Researcher: What surface does this minibinder cover on its target, a JAB domain-containing protein?

The target: MVVIPAEVRAQLVAHSEREAPNEACGLVLFREDRAQRYEPGRNAASSPYRFELEFDDPEIWFAEDDGYELAVFHSHVSAPARPSRTDVENIGLWEGKPYLVYSIHRDDLAAFRIEDGRIEELPVTR

The starting binder: DIELIEAALRRLGIDVDRAEIRELGRWTEPDDGGRLADYALYLVKVRSPDGRRREVLIVRVVRARDDRDEYVVTLRRLTPEGSETFVFLLPPPQ

Modelled complex:
Amino acid sequence: MVVIPAEVRAQLVAHSEREAPNEACGLVLFREDRAQRYEPGRNAASSPYRFELEFDDPEIWFAEDDGYELAVFHSHVSAPARPSRTDVENIGLWEGKPYLVYSIHRDDLAAFRIEDGRIEELPVTR
Amino acid sequence: DIELIEAALRRLGIDVDRAEIRELGRWTEPDDGGRLADYALYLVKVRSPDGRRREVLIVRVVRARDDRDEYVVTLRRLTPEGSETFVFLLPPPQ
């Protein structure tokens, strides 16, 4: 279960809409299953089938020292709000962490936990 | 790839025991010469012994699928002032 306050959801939606038709990506900072802040990233990928998350300020990668859990976020224009097979196969450092996907055309924000190639959907509340 | 990244970090004088290495992704694409290559990208977080200085490196490991037996390891060391890039040609770990 994760709690995504309305103001954080609005930031995710706005970023997704600004970047369309490209995928938006960024980090959501959590404490105790509640999203505290969205840090929009830059998608450096030249491929429409993957995202490559970058930030101008590297300090975001140390937010865990302040008690945050880092969750990756990316958007889909029309595809369902769920990780692709590629996302699962290349999960990397996001394994076992909350994973957020927003589908613009479906207006659907979903959260997942991905471990050992398995996807568990996490209920999202406000 | 961990052994390759650690070798590169040692060449930069970074204490590998203080480095946290996390994979960001992998893919296969043609390189600049048009040859198919395998890519891996890593986030490396480094803390000074006193914990007050913190650094991030983005490390890219590339292996062309031709008959060369070398890895190209590129490290981009990020600071608030900018970045420095280092490139090493390393043999496969044995």

Modeller: Its four strands cover a helical patch formed by the target's Pro58, Trp61 and Phe62, the acidic residues around it, and loops carrying Arg50 and Leu93. All structures and outcomes here are computed predictions, with no binding measured. Swapped residues are the binder's, and their contact partners are the target's. Each variant is compared with the parent, the best design so far, and only improvements carry forward.

Researcher: Arg47 touches target Phe62 and forms a salt bridge with Asp65. Should arginine 47 to tyrosine be avoided?

Modeller: Not necessarily; it's predicted to be neutral. Tyrosine keeps the Phe62 contact and hydrogen-bonds to Asp65, plausibly covering both roles.

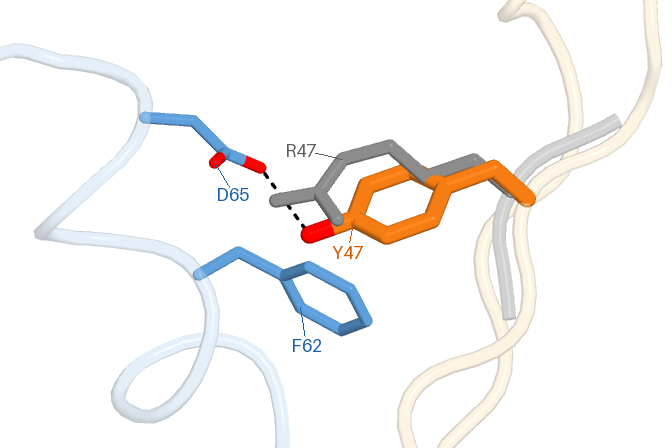
Arginine 47 (gray) to tyrosine (orange), with target Phe62 and Asp65 (blue). Throughout, dashed lines are the polar contacts of just the one model drawn; the text follows the consensus of the predictions, so the two can differ.

Researcher: Arg54 pairs with target Glu59 and Asp65 and touches Phe62, Arg76 pairs with Glu54, and Leu78 meets Pro58. True or false: arginine 54 to leucine, arginine 76 to tyrosine and leucine 78 to isoleucine together would favor binding.

Modeller: False; predicted binding is far worse. No reliable placement emerges, perhaps because several salt bridges go at once.

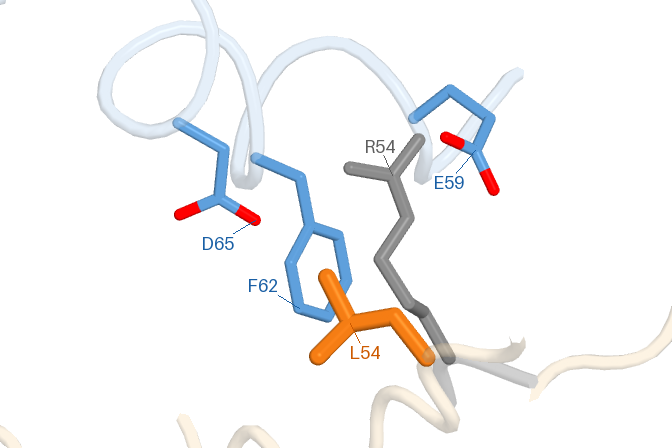
Arginine 54 to leucine, overlaid on the parent's pose, with target Glu59, Phe62 and Asp65.

Researcher: Pro80, in a loop, has no lasting contact. Does the proline 80 to lysine variant bind less or more avidly?

Modeller: More avidly, in the prediction, and it becomes the parent. Lysine reaches target Asp57, and its positive charge probably suits that acidic neighborhood.

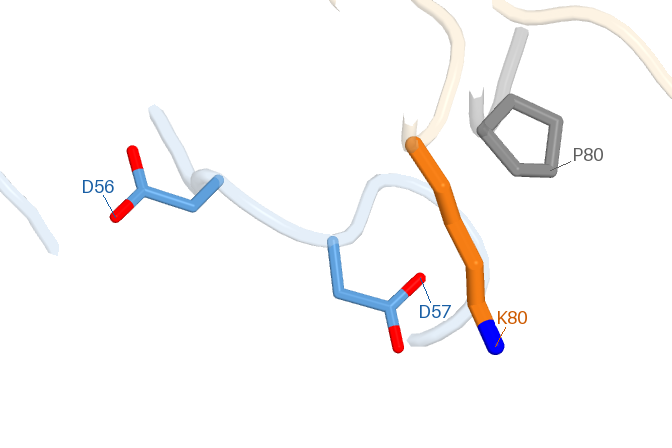
Proline 80 to lysine, with target Asp56 and Asp57.

Researcher: Arg22 touches target Leu93 near Lys97, while Val56 sits against Pro58, Trp61 and Phe62. Does arginine 22 to isoleucine with valine 56 to threonine hurt?

Modeller: Yes, predicted binding falls sharply, leaving no dependable pose. Threonine's hydroxyl may be unwelcome in that hydrophobic patch, though neither swap is isolated.

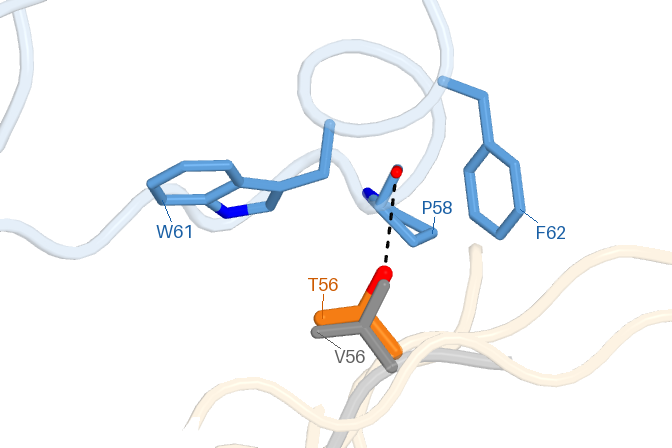
Valine 56 to threonine, with target Pro58, Trp61 and Phe62.

Researcher: Glu55 only grazes target Phe62, Arg22 lies by Leu93 and Lys97, and Leu78 meets Pro58. What happens with arginine 22 to aspartate, glutamate 55 to glutamine and leucine 78 to valine?

Modeller: Binding is expected to improve, and all three carry forward. Each keeps its packing partner. Removing a positive charge near target Lys97 may help, but the credit can't be divided.

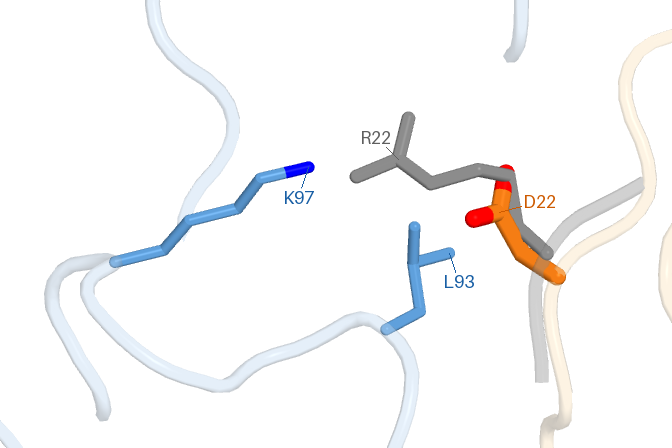
Arginine 22 to aspartate, with target Leu93 and Lys97.

Researcher: Arg54 bridges to target Glu59 and Asp65, and Val56 covers the hydrophobic patch. Should arginine 54 to alanine with valine 56 to isoleucine be avoided?

Modeller: Yes, modelled binding drops steeply. Isoleucine keeps valine's contacts, but alanine hardly reaches Phe62, and binder Lys80 leaves Asp57. Losing both bridges and packing at 54 may be responsible.

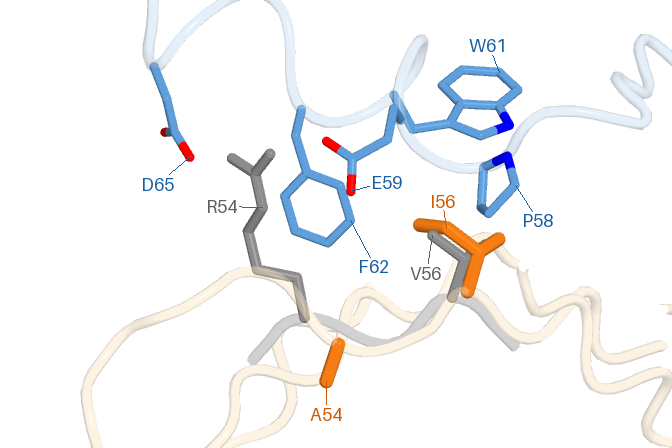
Valine 56 to isoleucine and arginine 54 to alanine, with target Pro58, Glu59, Trp61, Phe62 and Asp65.

Researcher: Glu23 shares a backbone hydrogen bond with target Leu93. True or false: glutamate 23 to leucine, plus the salt-bridging arginine 54 to leucine, would favor binding.

Modeller: False; predicted binding is unaffected. Leu23 keeps that bond and touches Gly92, while Leu54 retains Phe62. Binder Leu24 and Arg26 gain contacts with Trp94 and Asn90, possibly offsetting the lost bridges.

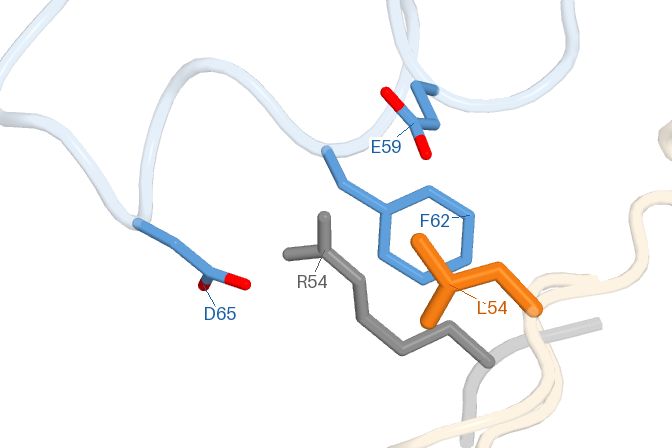
Arginine 54 to leucine, with target Glu59, Phe62 and Asp65.

Researcher: Arg26 brushes target Asn90, Trp27 rests on Arg50, and Arg54 has its bridges. Is binding less or more avid with arginine 26 to asparagine, tryptophan 27 to arginine and arginine 54 to phenylalanine?

Modeller: Less avid, as modelled. Asn26 makes a backbone hydrogen bond to Asn90 and Phe54 meets Glu59 and Phe62, but Arg27 approaches Arg50, and binder Arg60 loses its bridge to Glu52. Repulsion and lost bridges probably both contribute.

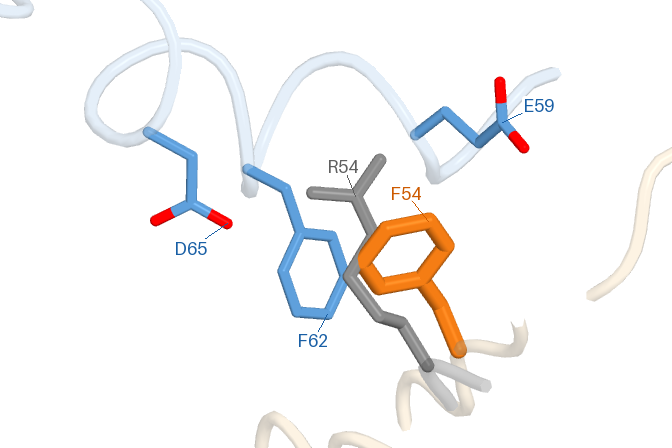
Arginine 54 to phenylalanine, with target Glu59, Phe62 and Asp65.

Researcher: Leu24 skims target Asn90 and Leu93. Does leucine 24 to aspartate hurt?

Modeller: No, predicted binding is essentially unchanged. Asp24 and binder Leu43 settle against Leu93, perhaps compensating for hydrogen bonds lost by binder Glu23 and Lys45.

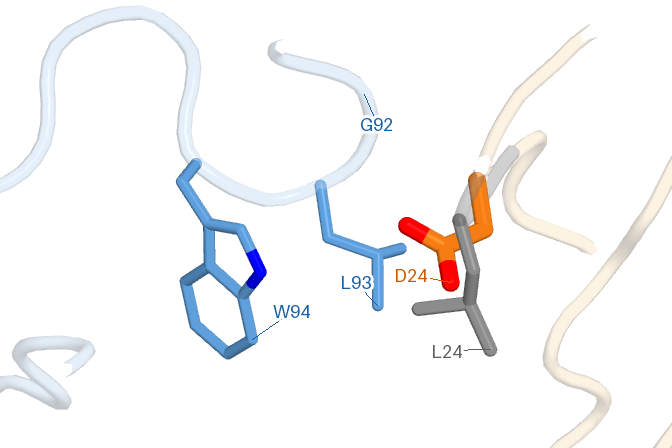
Leucine 24 to aspartate, with target Gly92, Leu93 and Trp94.

Researcher: On the second strand, Leu41 contacts target Glu52 and Leu43 contacts Trp61. What happens with leucine 41 to tryptophan and leucine 43 to methionine?

Modeller: Binding is expected to deteriorate. Methionine reaches Trp61 and Leu93, but tryptophan scarcely meets Glu52, and binder Arg60 loses its bridge there. The bulky ring may disturb that corner.

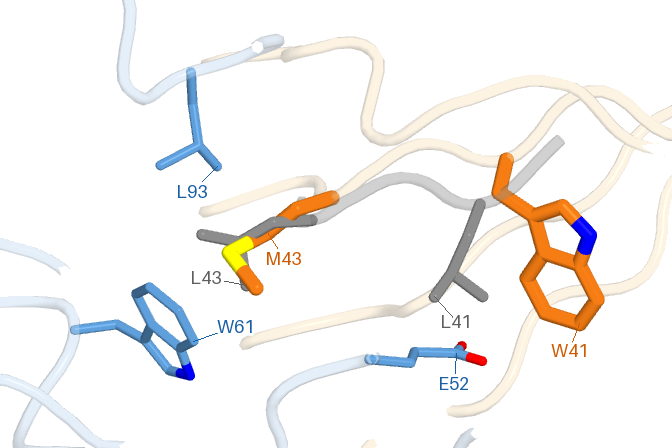
Leucine 43 to methionine and leucine 41 to tryptophan, with target Glu52, Trp61 and Leu93.

Researcher: At that same contact with target Trp61, should leucine 43 to glutamate be avoided?

Modeller: Yes, predicted binding drops greatly, with no trustworthy pose. The likely cost is burying a charge against an aromatic ring on an already acidic surface.

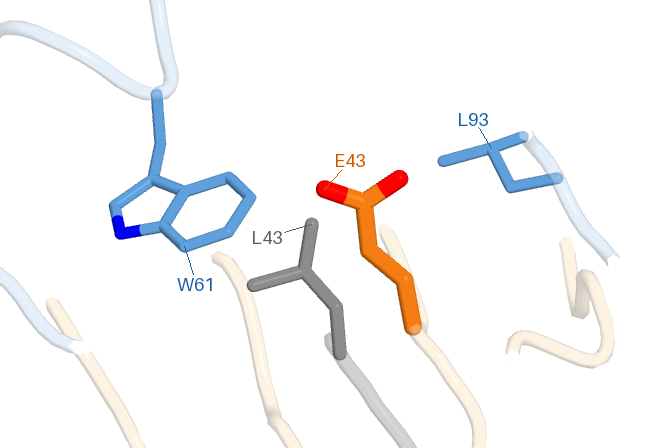
Leucine 43 to glutamate, with target Trp61 and Leu93.

Researcher: Leu24 skims target Asn90 and Leu93, while Lys45 lies against Trp61 and Phe62 and hydrogen-bonds to Trp61's backbone. True or false: leucine 24 to methionine with lysine 45 to arginine would favor binding.

Modeller: True, by prediction, and this becomes the parent. Met24 reaches Trp61, and Arg45 keeps lysine's contacts while adding a salt bridge to Glu64. Either gain could explain it.

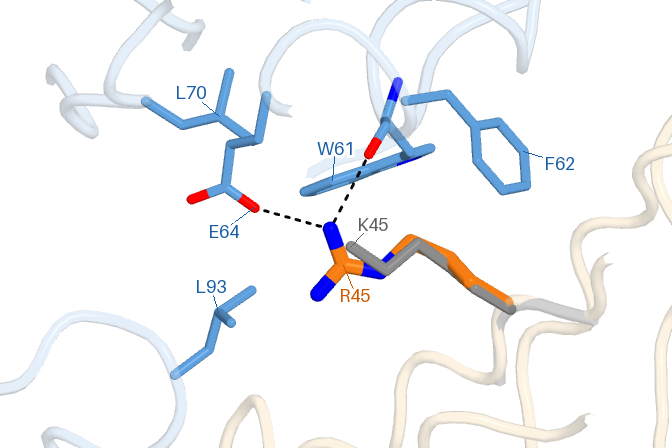
Lysine 45 to arginine, with target Trp61, Phe62 and Glu64.

Researcher: Met24 now touches target Trp61, and Lys80 bridges to Asp57. Is binding less or more avid with methionine 24 to threonine and lysine 80 to arginine?

Modeller: About equally avid, as computed. Arginine preserves the bridge, and threonine touches Leu93 instead, suggesting methionine's Trp61 contact is dispensable.

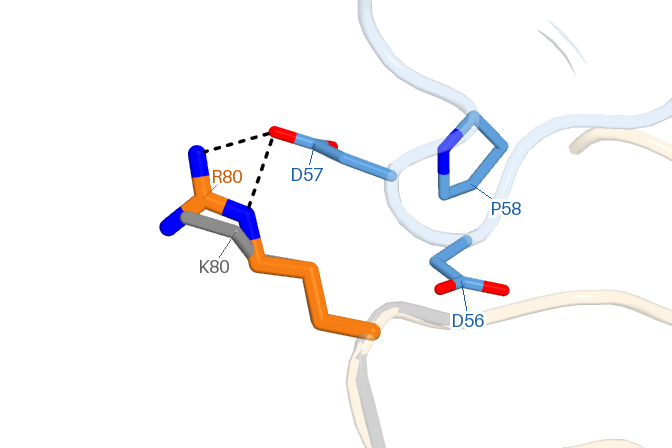
Lysine 80 to arginine, with target Asp56, Asp57 and Pro58.

Researcher: Thr79 has only glancing contact with target Asp56 and Pro58. Does threonine 79 to serine hurt?

Modeller: No, modelled binding stays level. Serine sits just as lightly, so the missing methyl probably contributes little.

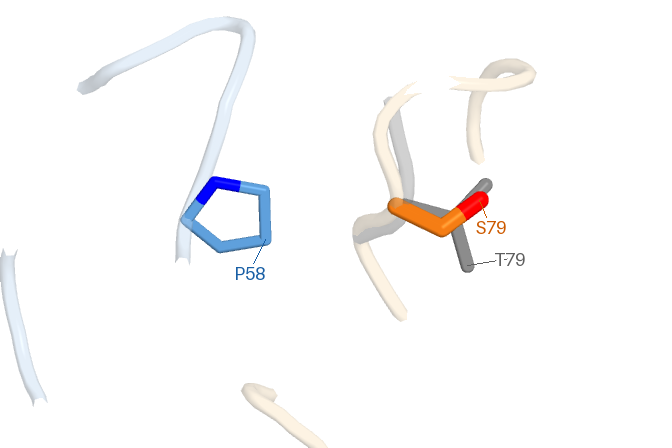
Threonine 79 to serine, with target Pro58.

Researcher: Gly25 grazes target Asn90, Arg45 holds Trp61, Phe62 and Glu64, and Lys80 pairs with Asp57. What happens with glycine 25 to asparagine, arginine 45 to proline and lysine 80 to arginine?

Modeller: Predicted binding deteriorates badly. The binder shifts, with Asn25 bonding to Phe51's backbone, Arg80 moving to Glu59 and Phe62, and Pro45 holding nothing steadily. Proline is the likeliest cause, since it removes arginine's contacts and tends to disrupt strands.

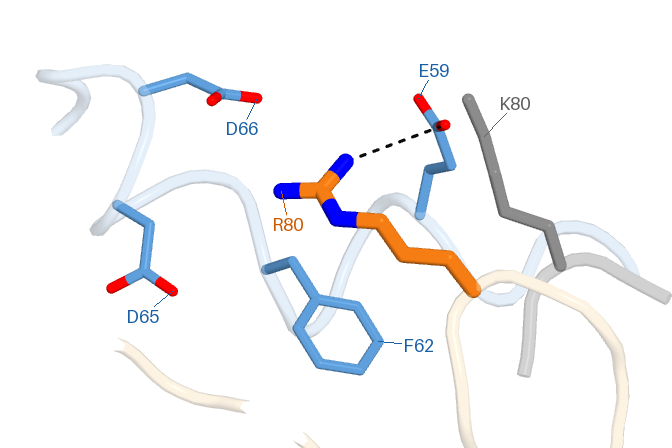
Lysine 80 to arginine, the parent overlaid on the new pose, with target Glu59, Phe62, Asp65 and Asp66.

Researcher: Glu23 bonds to target Leu93's backbone, Arg47 holds Phe62 and Asp65, and Val78 meets Pro58. Should the combination of glutamate 23 to proline, arginine 47 to glutamate and valine 78 to methionine be avoided?

Modeller: Yes, predicted binding drops. Pro23 keeps the backbone bond, but Glu47 faces the negative Asp65, and Met78 merely brushes Phe55 and Pro58. Repulsion and looser packing are plausible causes.

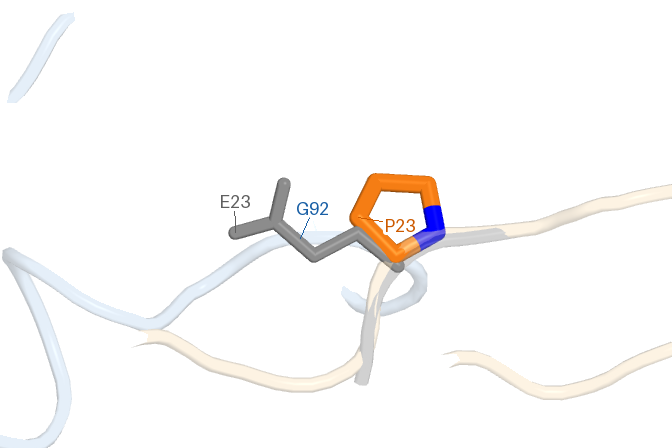
Glutamate 23 to proline, with target Gly92.

Researcher: Asp22 touches target Leu93, and Arg76 pairs with Glu54. True or false: aspartate 22 to tyrosine with arginine 76 to alanine would favor binding.

Modeller: False; it's predicted to weaken binding. Tyrosine still meets Leu93, but alanine loses the bridge, which may be the main cost. Binder Glu23 also loses its backbone bond, and Met24 moves from Trp61 to the Leu93 loop.

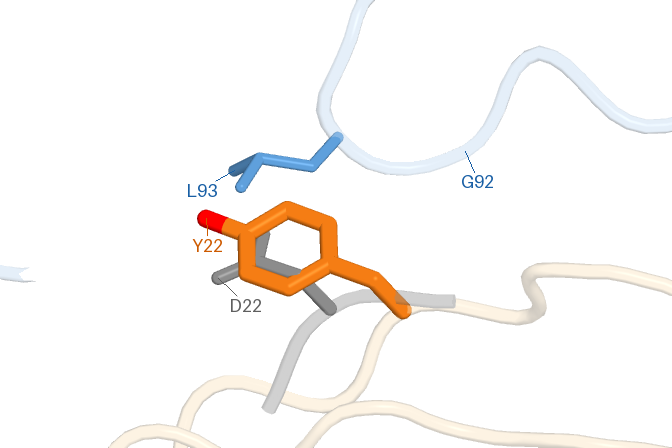
Aspartate 22 to tyrosine, with target Gly92 and Leu93.

Researcher: Arg26 makes a backbone hydrogen bond to target Asn90, and Arg47 holds Phe62 and Asp65. Is binding less or more avid with arginine 26 to lysine and arginine 47 to glycine?

Modeller: Less avid, in the prediction. Lysine keeps the bond while glycine loses both partners, which points toward position 47.

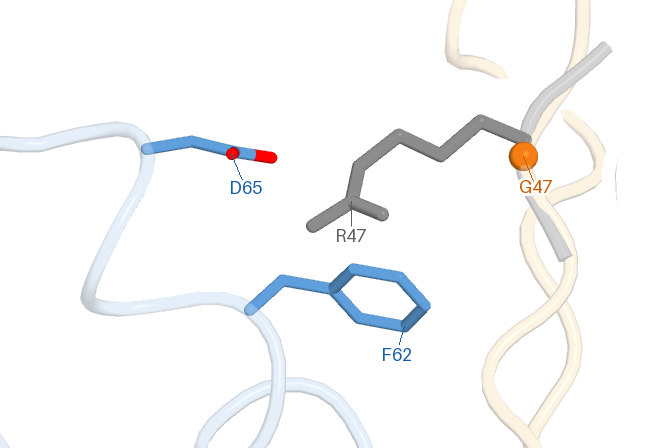
Arginine 47 to glycine, with target Phe62 and Asp65.

Researcher: Trp27 lies against target Arg50, and Arg47 against Phe62 and Asp65. Does tryptophan 27 to glutamine with arginine 47 to tyrosine hurt?

Modeller: Yes, it hurts predicted binding. Tyrosine retains both partners, but glutamine only skims Arg50 and Phe51. Since Tyr47 alone is neutral in the starting binder, losing the broad tryptophan ring is the likelier cause.

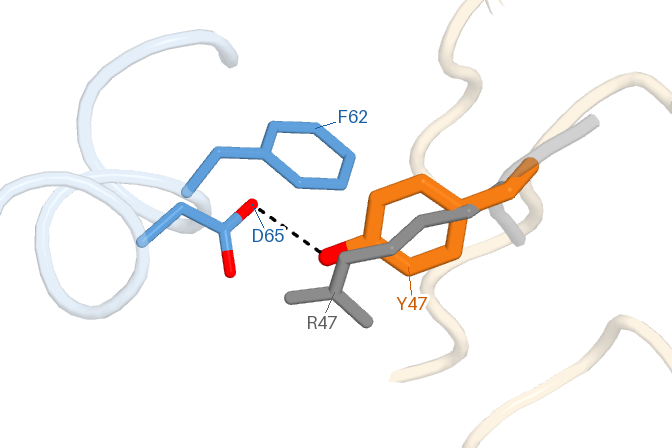
Arginine 47 to tyrosine, with target Phe62 and Asp65.

Researcher: Which design comes out best?

Modeller: The parent carrying Asp22, Met24, Arg45, Gln55, Val78 and Lys80. It is predicted to bind far better than the start, with a confidently modelled interface.

Its sequence: DIELIEAALRRLGIDVDRAEIDEMGRWTEPDDGGRLADYALYLVRVRSPDGRRRQVLIVRVVRARDDRDEYVVTLRRVTKEGSETFVFLLPPPQ

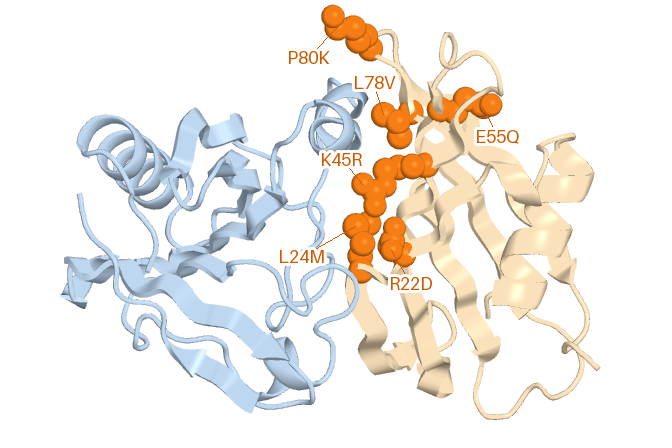
The final complex, with the target pale blue, the binder pale orange, and side chains differing from the start as orange spheres.

Researcher: What does this target want from a binder?

Modeller: The predictions favor a hydrophobic center, with binder Leu43, Val56 and Val78 covering target Pro58, Trp61 and Phe62. Around it, they favor long, positive side chains at binder positions 45, 47, 54, 60, 76 and 80, paired with the target's acids. Tyrosine at 47 or leucine at 54 can stand in, depending on the accompanying swaps. At the edge, binder Trp27 suits target Arg50, while positions 24 and 79 tolerate change.

They clearly disfavor an acid at binder position 43. Less certainly, because these swaps come in combinations, they disfavor a polar residue at 56, proline at 45, glutamate or glycine at 47, alanine at 54 or 76, extra bulk at 41, and losing the ring at 27.